# Designing a nanobody against a Vibrio DUF6795 domain-containing protein

Target, a DUF6795 domain-containing protein from Vibrio: MLSASYPISGIADIISLSPNPNKVAPAVSGQLFENQQPVPGATVVRTIITNRTIVEIVKTDKNGYFKFTPFHYDFPIQTKSSDTIRSMINITAEYGKNSKAIWSSEHAGSHYLPFMPPAMKDLSCDMNESVNLYEFSSGYQQILPTRVTSVCQLSRE

Starting nanobody, numbered sequentially along the chain: DVQLVESGGGLVQPGGSLRLSCAASGFTISTAISGWFRQAPGKEREFIGAISPRSGNTYYAVSEKGRFTISRDNSKNTLYLQMNSLRPEDTAVYYCAASDTEYGSFDVDNIDYWGQGTLVTVSS

Structure prediction before any mutation:
């Protein structure tokens, strides 16, 4: 393992990543079903909460597929003396007057976590399934696992 | 011609309630993403919440959850914001907002239509 005591990624990362955008949500792709039948034309809403809130709405296509592109903030120049940001990514499928969590998570920092892009790819979500709680390892010793609530079949790490 | 006209702002005491209305004309509000923003003096305009087209599901900024409720009356082509348990820090100009599409991003930089705003002052 890279030593947890290494000089911080802070200096090396800052030098190598100083102009990097703030990557707050990854691409998402998936397919929505009801009782194993694709659901076309359903509304899927992604809400990204950092120090700002962004709401994005898409529809499933004729075969029930939906996708969201990655979301990045511009490069804010900021020195936050005391701020600790927490981010939430919520994806909800609307079906009639009902809704189900496609993905609901919260994590420290503004950047999405490394497990998220692969876990948010090719989601398979059936509106008649139960919403389950999943835990993903952050890979860091001092950081608790990230909890994700989802009706979809997530790949567990 | 598209217009959004807010009404219902005013002076209210802390702990009070107020209902804002937004009458839409020139388009059907139920087919658009719509919602509310506010701007306190010296601050950036901030998202309060949005209501999805057709189904009417609502999505809120975390800080406002539980105190504010967005609703839509399709027969009157009108959007509402019910505000309860008001605090002095809720003092702001409140703006109705809408996009002219059924899907897409709903954030301050992508709003197609803004109302003129209505002032809410929370003071004893």
């Amino acid at each position: 393992m890279l030593s947890a005591s290494y000089p911080i990624s802070g200096i090396a990362d800052i030098i190598s990543l100083s102009p990097n955008p703030n990557k707050v949500a990854p691409a998402v792709s998936g397919q929505l079903f009801e009782n194993q039948q694709p659901v076309p034309g359903a509304t899927v809403v992604r809400t990204i909460i950092t120090n700002r809130t962004i709401v994005e709405i898409v529809k499933t296509d004729k075969n029930g597929y939906f996708k969201f592109t990655p979301f990045h903030y511009d490069f804010p120049i900021q020195t936050k003396s005391s701020d600790t940001i927490r981010s939430m990514i919520n994806i909800t499928a609307e079906y009639g007057k009902n809704s189900k969590a496609i993905w609901s998570s919260e994590h420290a920092g503004s950047h999405y976590l490394p497990f998220m892009p692969p876990a948010m790819k090719d989601l398979s979500c059936d509106m008649n399934e139960s919403v389950n709680l999943y835990e993903f390892s952050s890979g860091y010793q001092q950081i608790l696992p990230t909890r994700v609530t989802s009706v979809c079949q997530l790949s567990r790490e | 011609d598209v217009q959004l006209v807010e009404s219902g702002g005013g002076l209210v005491q802390p702990g009070g309630s107020l209902r804002l209305s937004c009458a839409a004309s020139g388009f059907t509000i139920s087919t658009a993403i719509s919602g509310w923003f506010r701007q306190a003096p010296g601050k950036e305009r901030e998202f309060i919440g949005a209501i999805s087209p057709r189904s009417g599901n609502t999505y809120y900024a975390v800080s406002e959850k539980g105190r504010f409720t967005i609703s839509r009356d399709n027969s009157k082509n009108t959007l509402y914001l019910q505000m309860n348990s008001l605090r002095p820090e809720d003092t702001a100009v409140y703006y109705c907002a809408a996009s002219d599409t059924e899907y897409g991003s709903f954030d301050v930089d992508n709003i197609d239509y803004w109302g003129q705003g209505t002032l809410v002052t929370v003071s004893s």

Every structure and binding outcome here comes from computation rather than from experiment.

## N57->T and I111->V

Problem: Binder N57 in CDR2 hydrogen-bonds to target E94 and rests against it, while I111 in CDR3 has no lasting target contact. What do threonine and valine do in their places?

Solution: The modelled interaction gets weaker, so the starting design remains the current lead. T57 keeps both contacts, V111 stays uninvolved, and binder E44 gains a salt bridge to target R52. These contacts do not explain the loss.

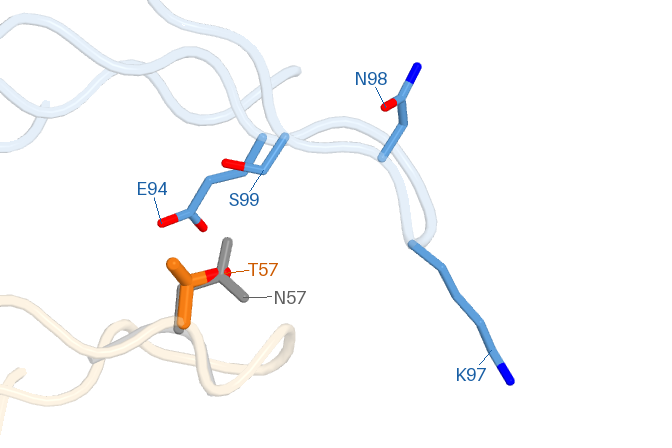
N57->T beside target E94, K97, N98 and S99, with the old side chain gray, the new one orange and target residues blue. These views use one predicted model apiece and draw its polar contacts as dashes; a bond that most other predictions lack is treated as absent in the text.

## S55->T and S105->T

Problem: Binder S55 in CDR2 hydrogen-bonds to target E94, and S105 in CDR3 grazes target I54, V55 and E56. What happens when each gains a methyl group?

Solution: Predicted affinity is higher, and both mutations are kept. T55 retains the hydrogen bond and also leans on E94, while T105 settles against E56. Threonine probably adds packing without sacrificing the hydroxyl, though neither mutation can be credited alone.

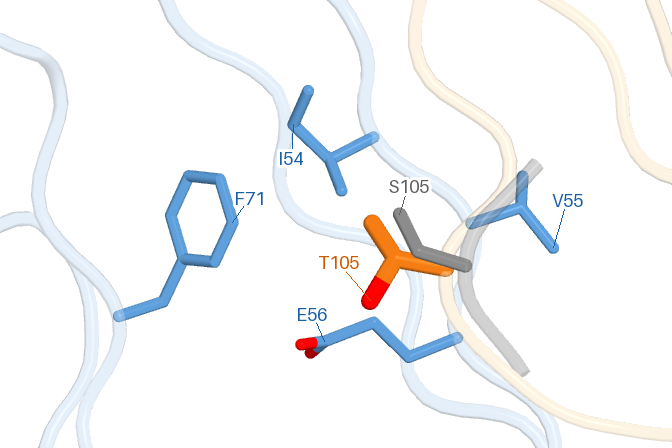
S105->T beside target I54, V55, E56 and F71.

## F106->W

Problem: Binder F106 in CDR3 shares a backbone hydrogen bond with V55 on a target strand. How does a larger ring fare?

Solution: The mutant is far inferior by the score and is dropped. W106 keeps the bond and presses against V55, and binder Y59 gains packing with target E94. Tryptophan may fit poorly despite the added contact.

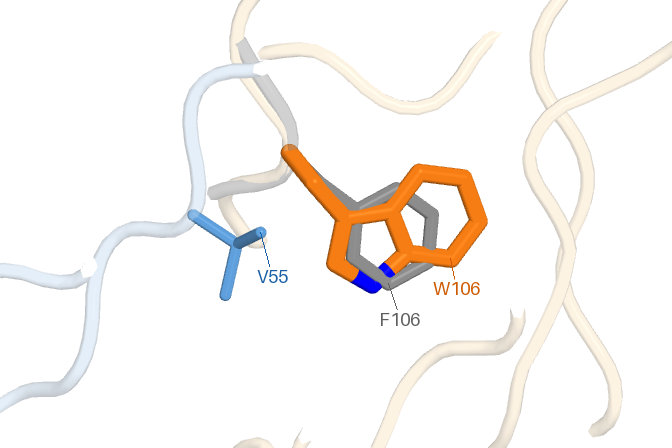
F106->W beside target V55.

## Y59->I and D107->G

Problem: Binder Y59 in CDR2 touches target V45 and hydrogen-bonds to E94. D107 in CDR3 forms a salt bridge with target R52 and lies against I54. What follows from replacing both?

Solution: The pair is predicted to weaken binding greatly and is rejected. The mutant cannot be placed reliably on the target, perhaps because it loses two polar anchors and glycine loosens the loop.

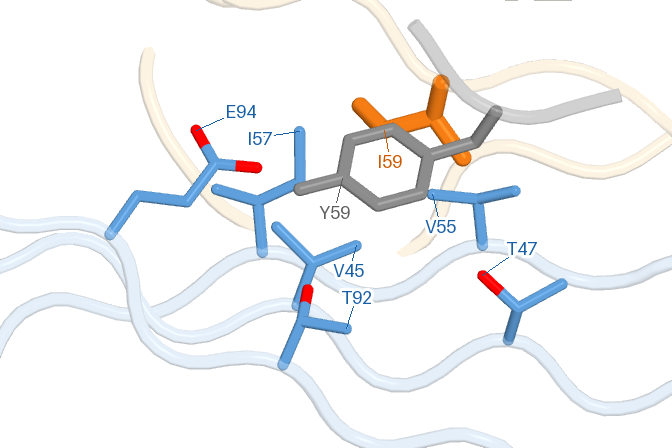
Y59->I among target residues including V45, T92 and E94.

## Y103->W and F106->I

Problem: In CDR3, binder Y103 lies against target I57 and K59, and F106 bonds to the backbone of target V55. How do tryptophan and isoleucine compare?

Solution: Predicted affinity is much lower, and the current lead stands. W103 touches the same partners, while I106 keeps the bond and adds packing with V55. The contacts reveal neither the cause nor which mutation is responsible.

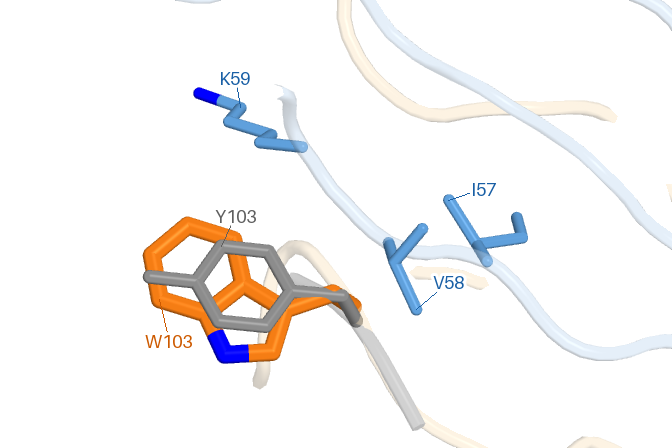
Y103->W beside target I57, V58 and K59.

## Y59->N

Problem: Binder Y59 reaches both V45 and E94 on the target. What does a small polar amide do here?

Solution: The modelled interaction gets much weaker, so Y59 stays. No dependable binding arrangement emerges. Asparagine can form hydrogen bonds, but probably lacks the reach and broad surface of tyrosine.

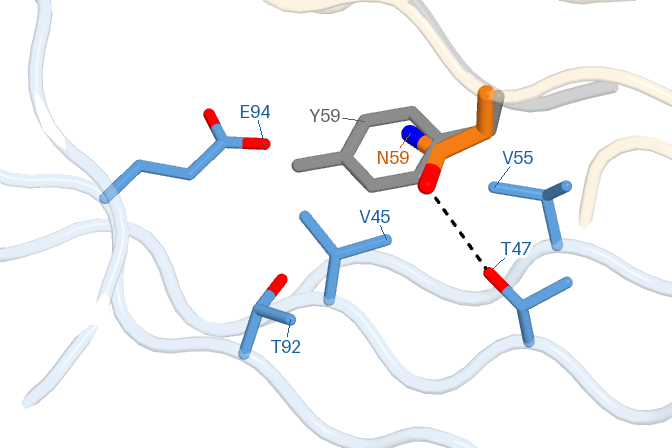
Y59->N among target V45, T47, V55, T92 and E94.

## N57->F

Problem: Binder N57 touches target E94 and hydrogen-bonds to it. What comes of exchanging its amide for a phenyl ring?

Solution: The mutation is predicted to strengthen binding and joins the current lead. F57 gives up the hydrogen bond but spreads across target E94, K97, N98 and S99. The wider contact likely outweighs the lost bond.

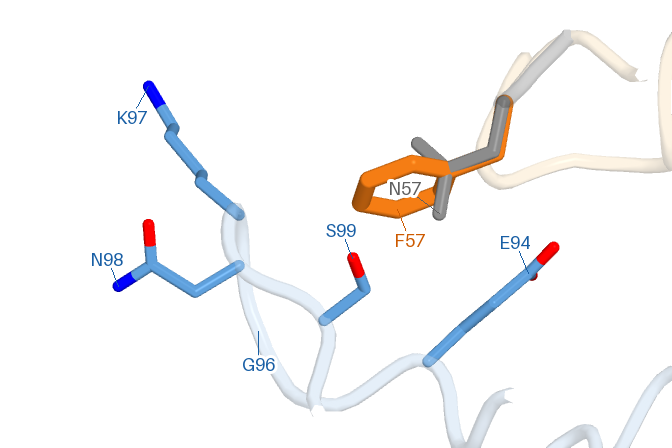
N57->F beside target E94, G96, K97, N98 and S99.

## Y59->K

Problem: In the current lead, binder Y59 rests on target V45 and T92 and hydrogen-bonds to E94. How does a positive charge fare near that glutamate?

Solution: Predicted affinity falls sharply, and lysine is rejected. Yet it still touches V45, hydrogen-bonds to T92 and forms a salt bridge with E94. A flexible charged chain, costly to strip of water, may be a poor substitute for a rigid ring.

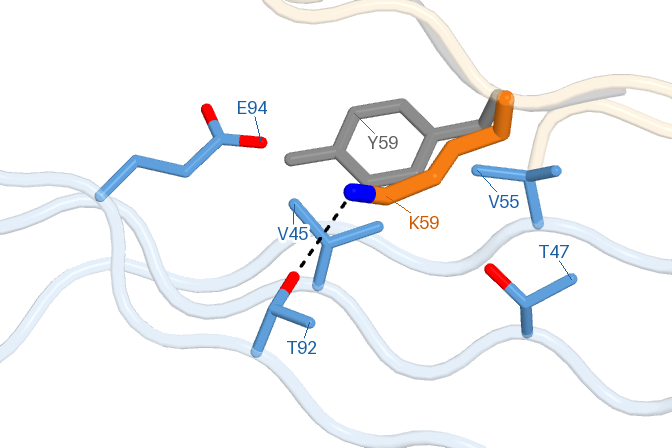
Y59->K among target V45, T47, V55, T92 and E94.

## F106->A

Problem: Binder F106 holds target V55 through its backbone. What happens if its side chain shrinks to a methyl group?

Solution: Binding is predicted to be far weaker, so F106 stays. The mutant's position on the target becomes uncertain. This suggests that the ring matters indirectly, perhaps by supporting the shape of CDR3.

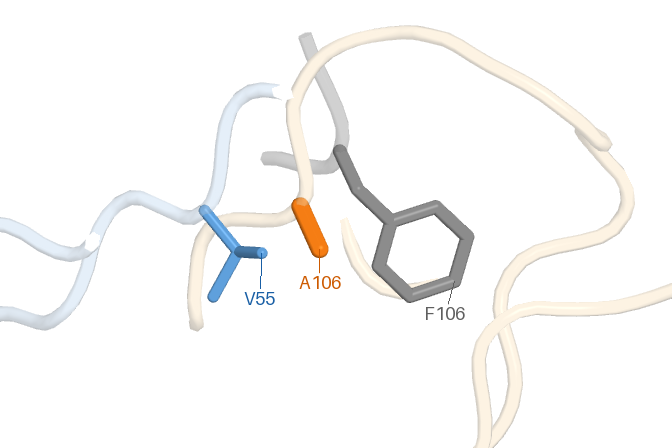
F106->A beside target V55.

## F57->T

Problem: Binder F57 covers target E94, K97, N98 and S99. How does a small side chain with a hydroxyl compare?

Solution: This mutant is far inferior by the score, and F57 is retained. T57 restores a hydrogen bond to E94 and touches it, but loses the other partners. Covering the patch appears more valuable than that bond.

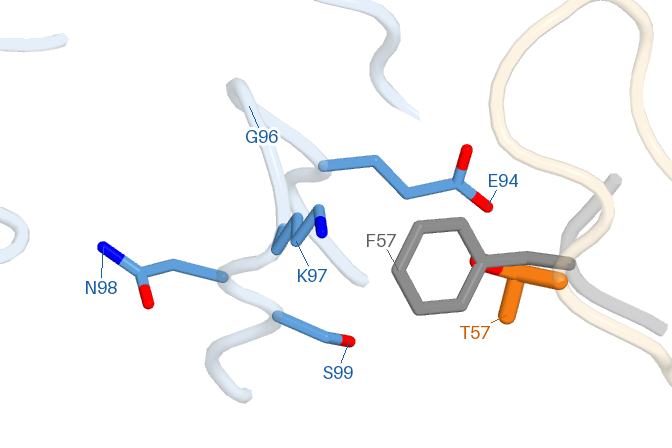
F57->T beside target E94, G96, K97, N98 and S99.

## T105->D

Problem: Binder T105 sits against target E56. What is the effect of aspartate here?

Solution: The modelled interaction becomes much weaker, so T105 stays. No trustworthy placement is found for the mutant. Repulsion between the new carboxylate and E56 is a plausible cause.

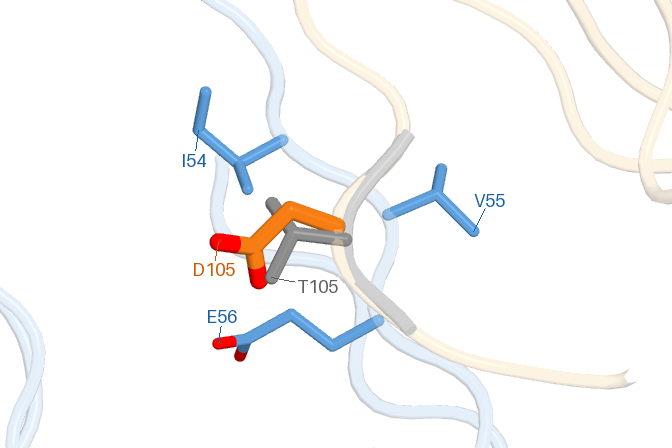
T105->D, laid onto the earlier design's pose, beside target I54, V55 and E56.

## S52->G and D109->E

Problem: Binder S52 in CDR2 hydrogen-bonds to target E94, and D109 in CDR3 forms a salt bridge with target R52. What if the first is trimmed and the second lengthened?

Solution: Predicted affinity is much lower, and neither mutation is kept. G52 only brushes target I57, and E109 loses the bridge and sits near the like charge of target D74. Either change could account for the drop, which a new contact between binder E102 and target K59 does not offset.

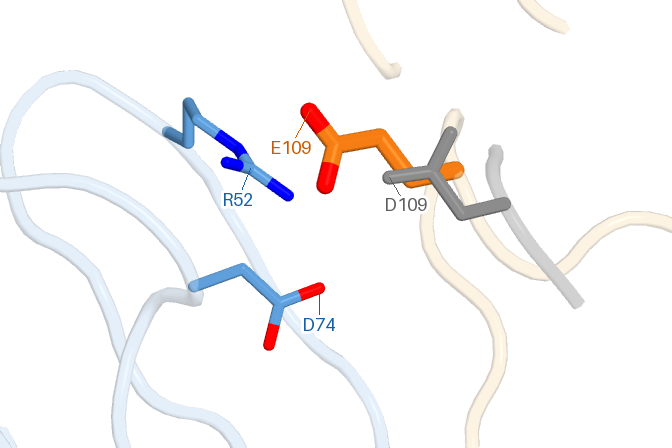
D109->E with target R52 and D74.

## F106->L

Problem: Binder F106 pairs with the backbone of target V55. How does leucine, hydrophobic but not aromatic, do in its place?

Solution: Leucine is predicted to weaken binding greatly and is discarded. The backbone bond survives, so the contacts leave the loss unexplained. With both larger and smaller replacements faring poorly, the particular shape of phenylalanine seems important.

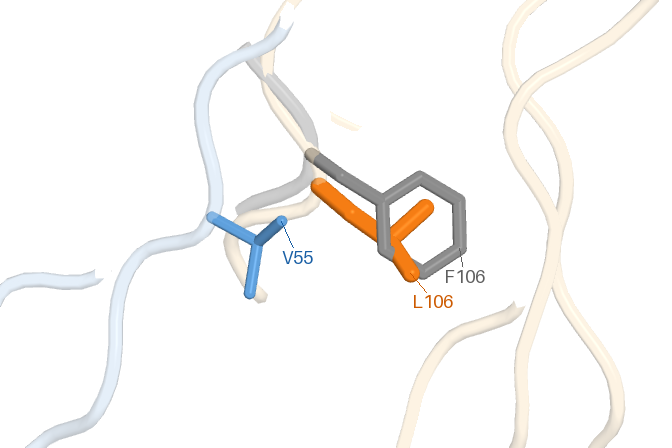
F106->L beside target V55.

## G104->M

Problem: Binder G104 in CDR3 makes a backbone hydrogen bond with target I57. What does adding a flexible side chain do?

Solution: The modelled interaction gets far weaker, and G104 stays. M104 keeps the bond, so the cost may lie in crowding or in a backbone shape that favors glycine.

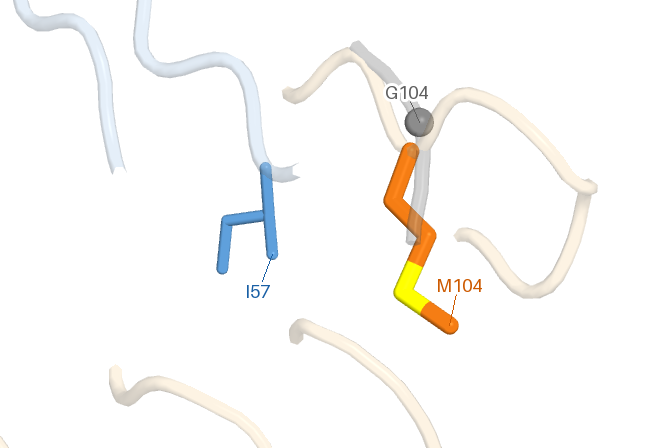
G104->M beside target I57.

## G104->Y

Problem: Binder G104 meets target I57 through the backbone alone. What about an aromatic ring here?

Solution: By the score, the mutant is far inferior to the current lead and is set aside. Y104 keeps the bond and adds contact with I57. As with methionine, the loop may be unable to take a side chain without strain.

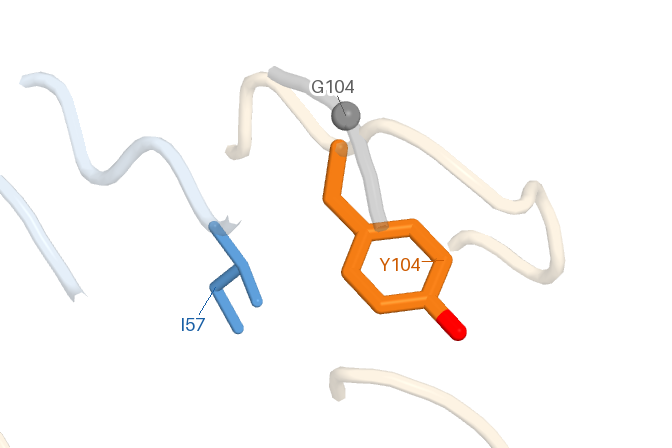
G104->Y beside target I57.

## F57->Y

Problem: Binder F57 lies across target E94, K97, N98 and S99. What changes when its ring gains a hydroxyl?

Solution: Predicted affinity is essentially unchanged, so F57 remains. Y57 touches E94 and hydrogen-bonds to the backbone of target G96. That bond may roughly balance the packing it gives up.

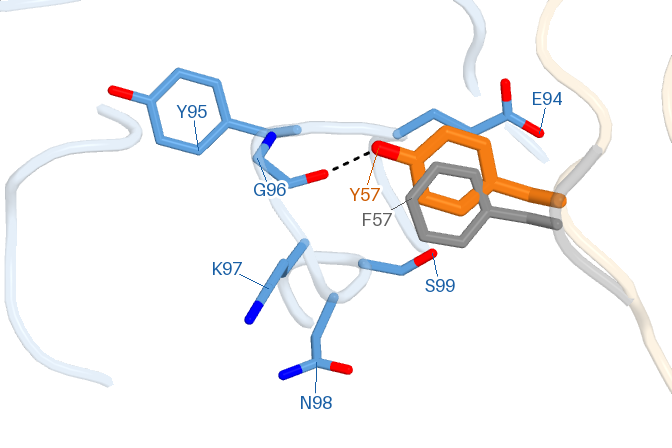
F57->Y beside the target stretch from E94 to S99.

## S99->V

Problem: The binder's own S99, in CDR3, has no persistent contact with the target. Does valine there make a difference?

Solution: The modelled interaction gets stronger, and the mutation is kept. V99 makes no lasting target contact either, but binder V108 now rests against target R52. Valine may act indirectly by steadying CDR3.

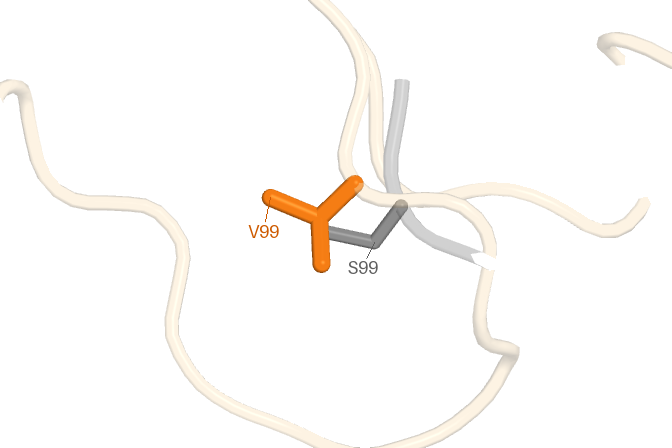
S99->V in the binder, with no target residue close enough to be drawn.

## The resulting design and what the target favors

The best design overall carries S55->T, N57->F, S99->V and S105->T: DVQLVESGGGLVQPGGSLRLSCAASGFTISTAISGWFRQAPGKEREFIGAISPRTGFTYYAVSEKGRFTISRDNSKNTLYLQMNSLRPEDTAVYYCAAVDTEYGTFDVDNIDYWGQGTLVTVSS

Its predicted affinity is much higher than that of the starting nanobody, and its interface is modelled with confidence.

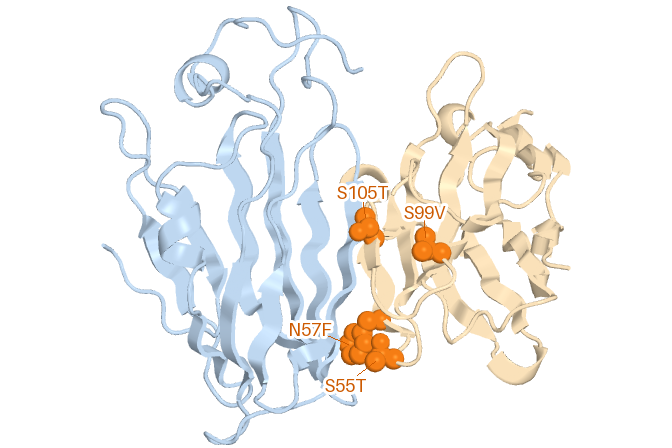
The whole final complex, with the target pale blue, the binder pale orange and side chains that differ from the start as orange spheres.

The predictions favor a CDR3 that pairs with a target strand, with binder G104 and F106 bonding to the backbones of target I57 and V55. Glycine and phenylalanine are preferred over every replacement tried. Between them, neutral T105 suits target E56, while binder D107 and D109 supply short acidic side chains for target R52. Binder I33, F47, V62, Y103 and V108 add packing.

In CDR2, the predictions favor hydroxyls at binder positions 52, 55 and 59 around target E94, with tyrosine specifically at 59, and an aromatic ring at 57. Away from direct contact, they prefer valine to serine at binder position 99.

They disfavor placing acids near target E56 and possibly D74, adding bulk at binder G104, and replacing binder Y59 or F106, even when the substitute offers an extra contact or a salt bridge.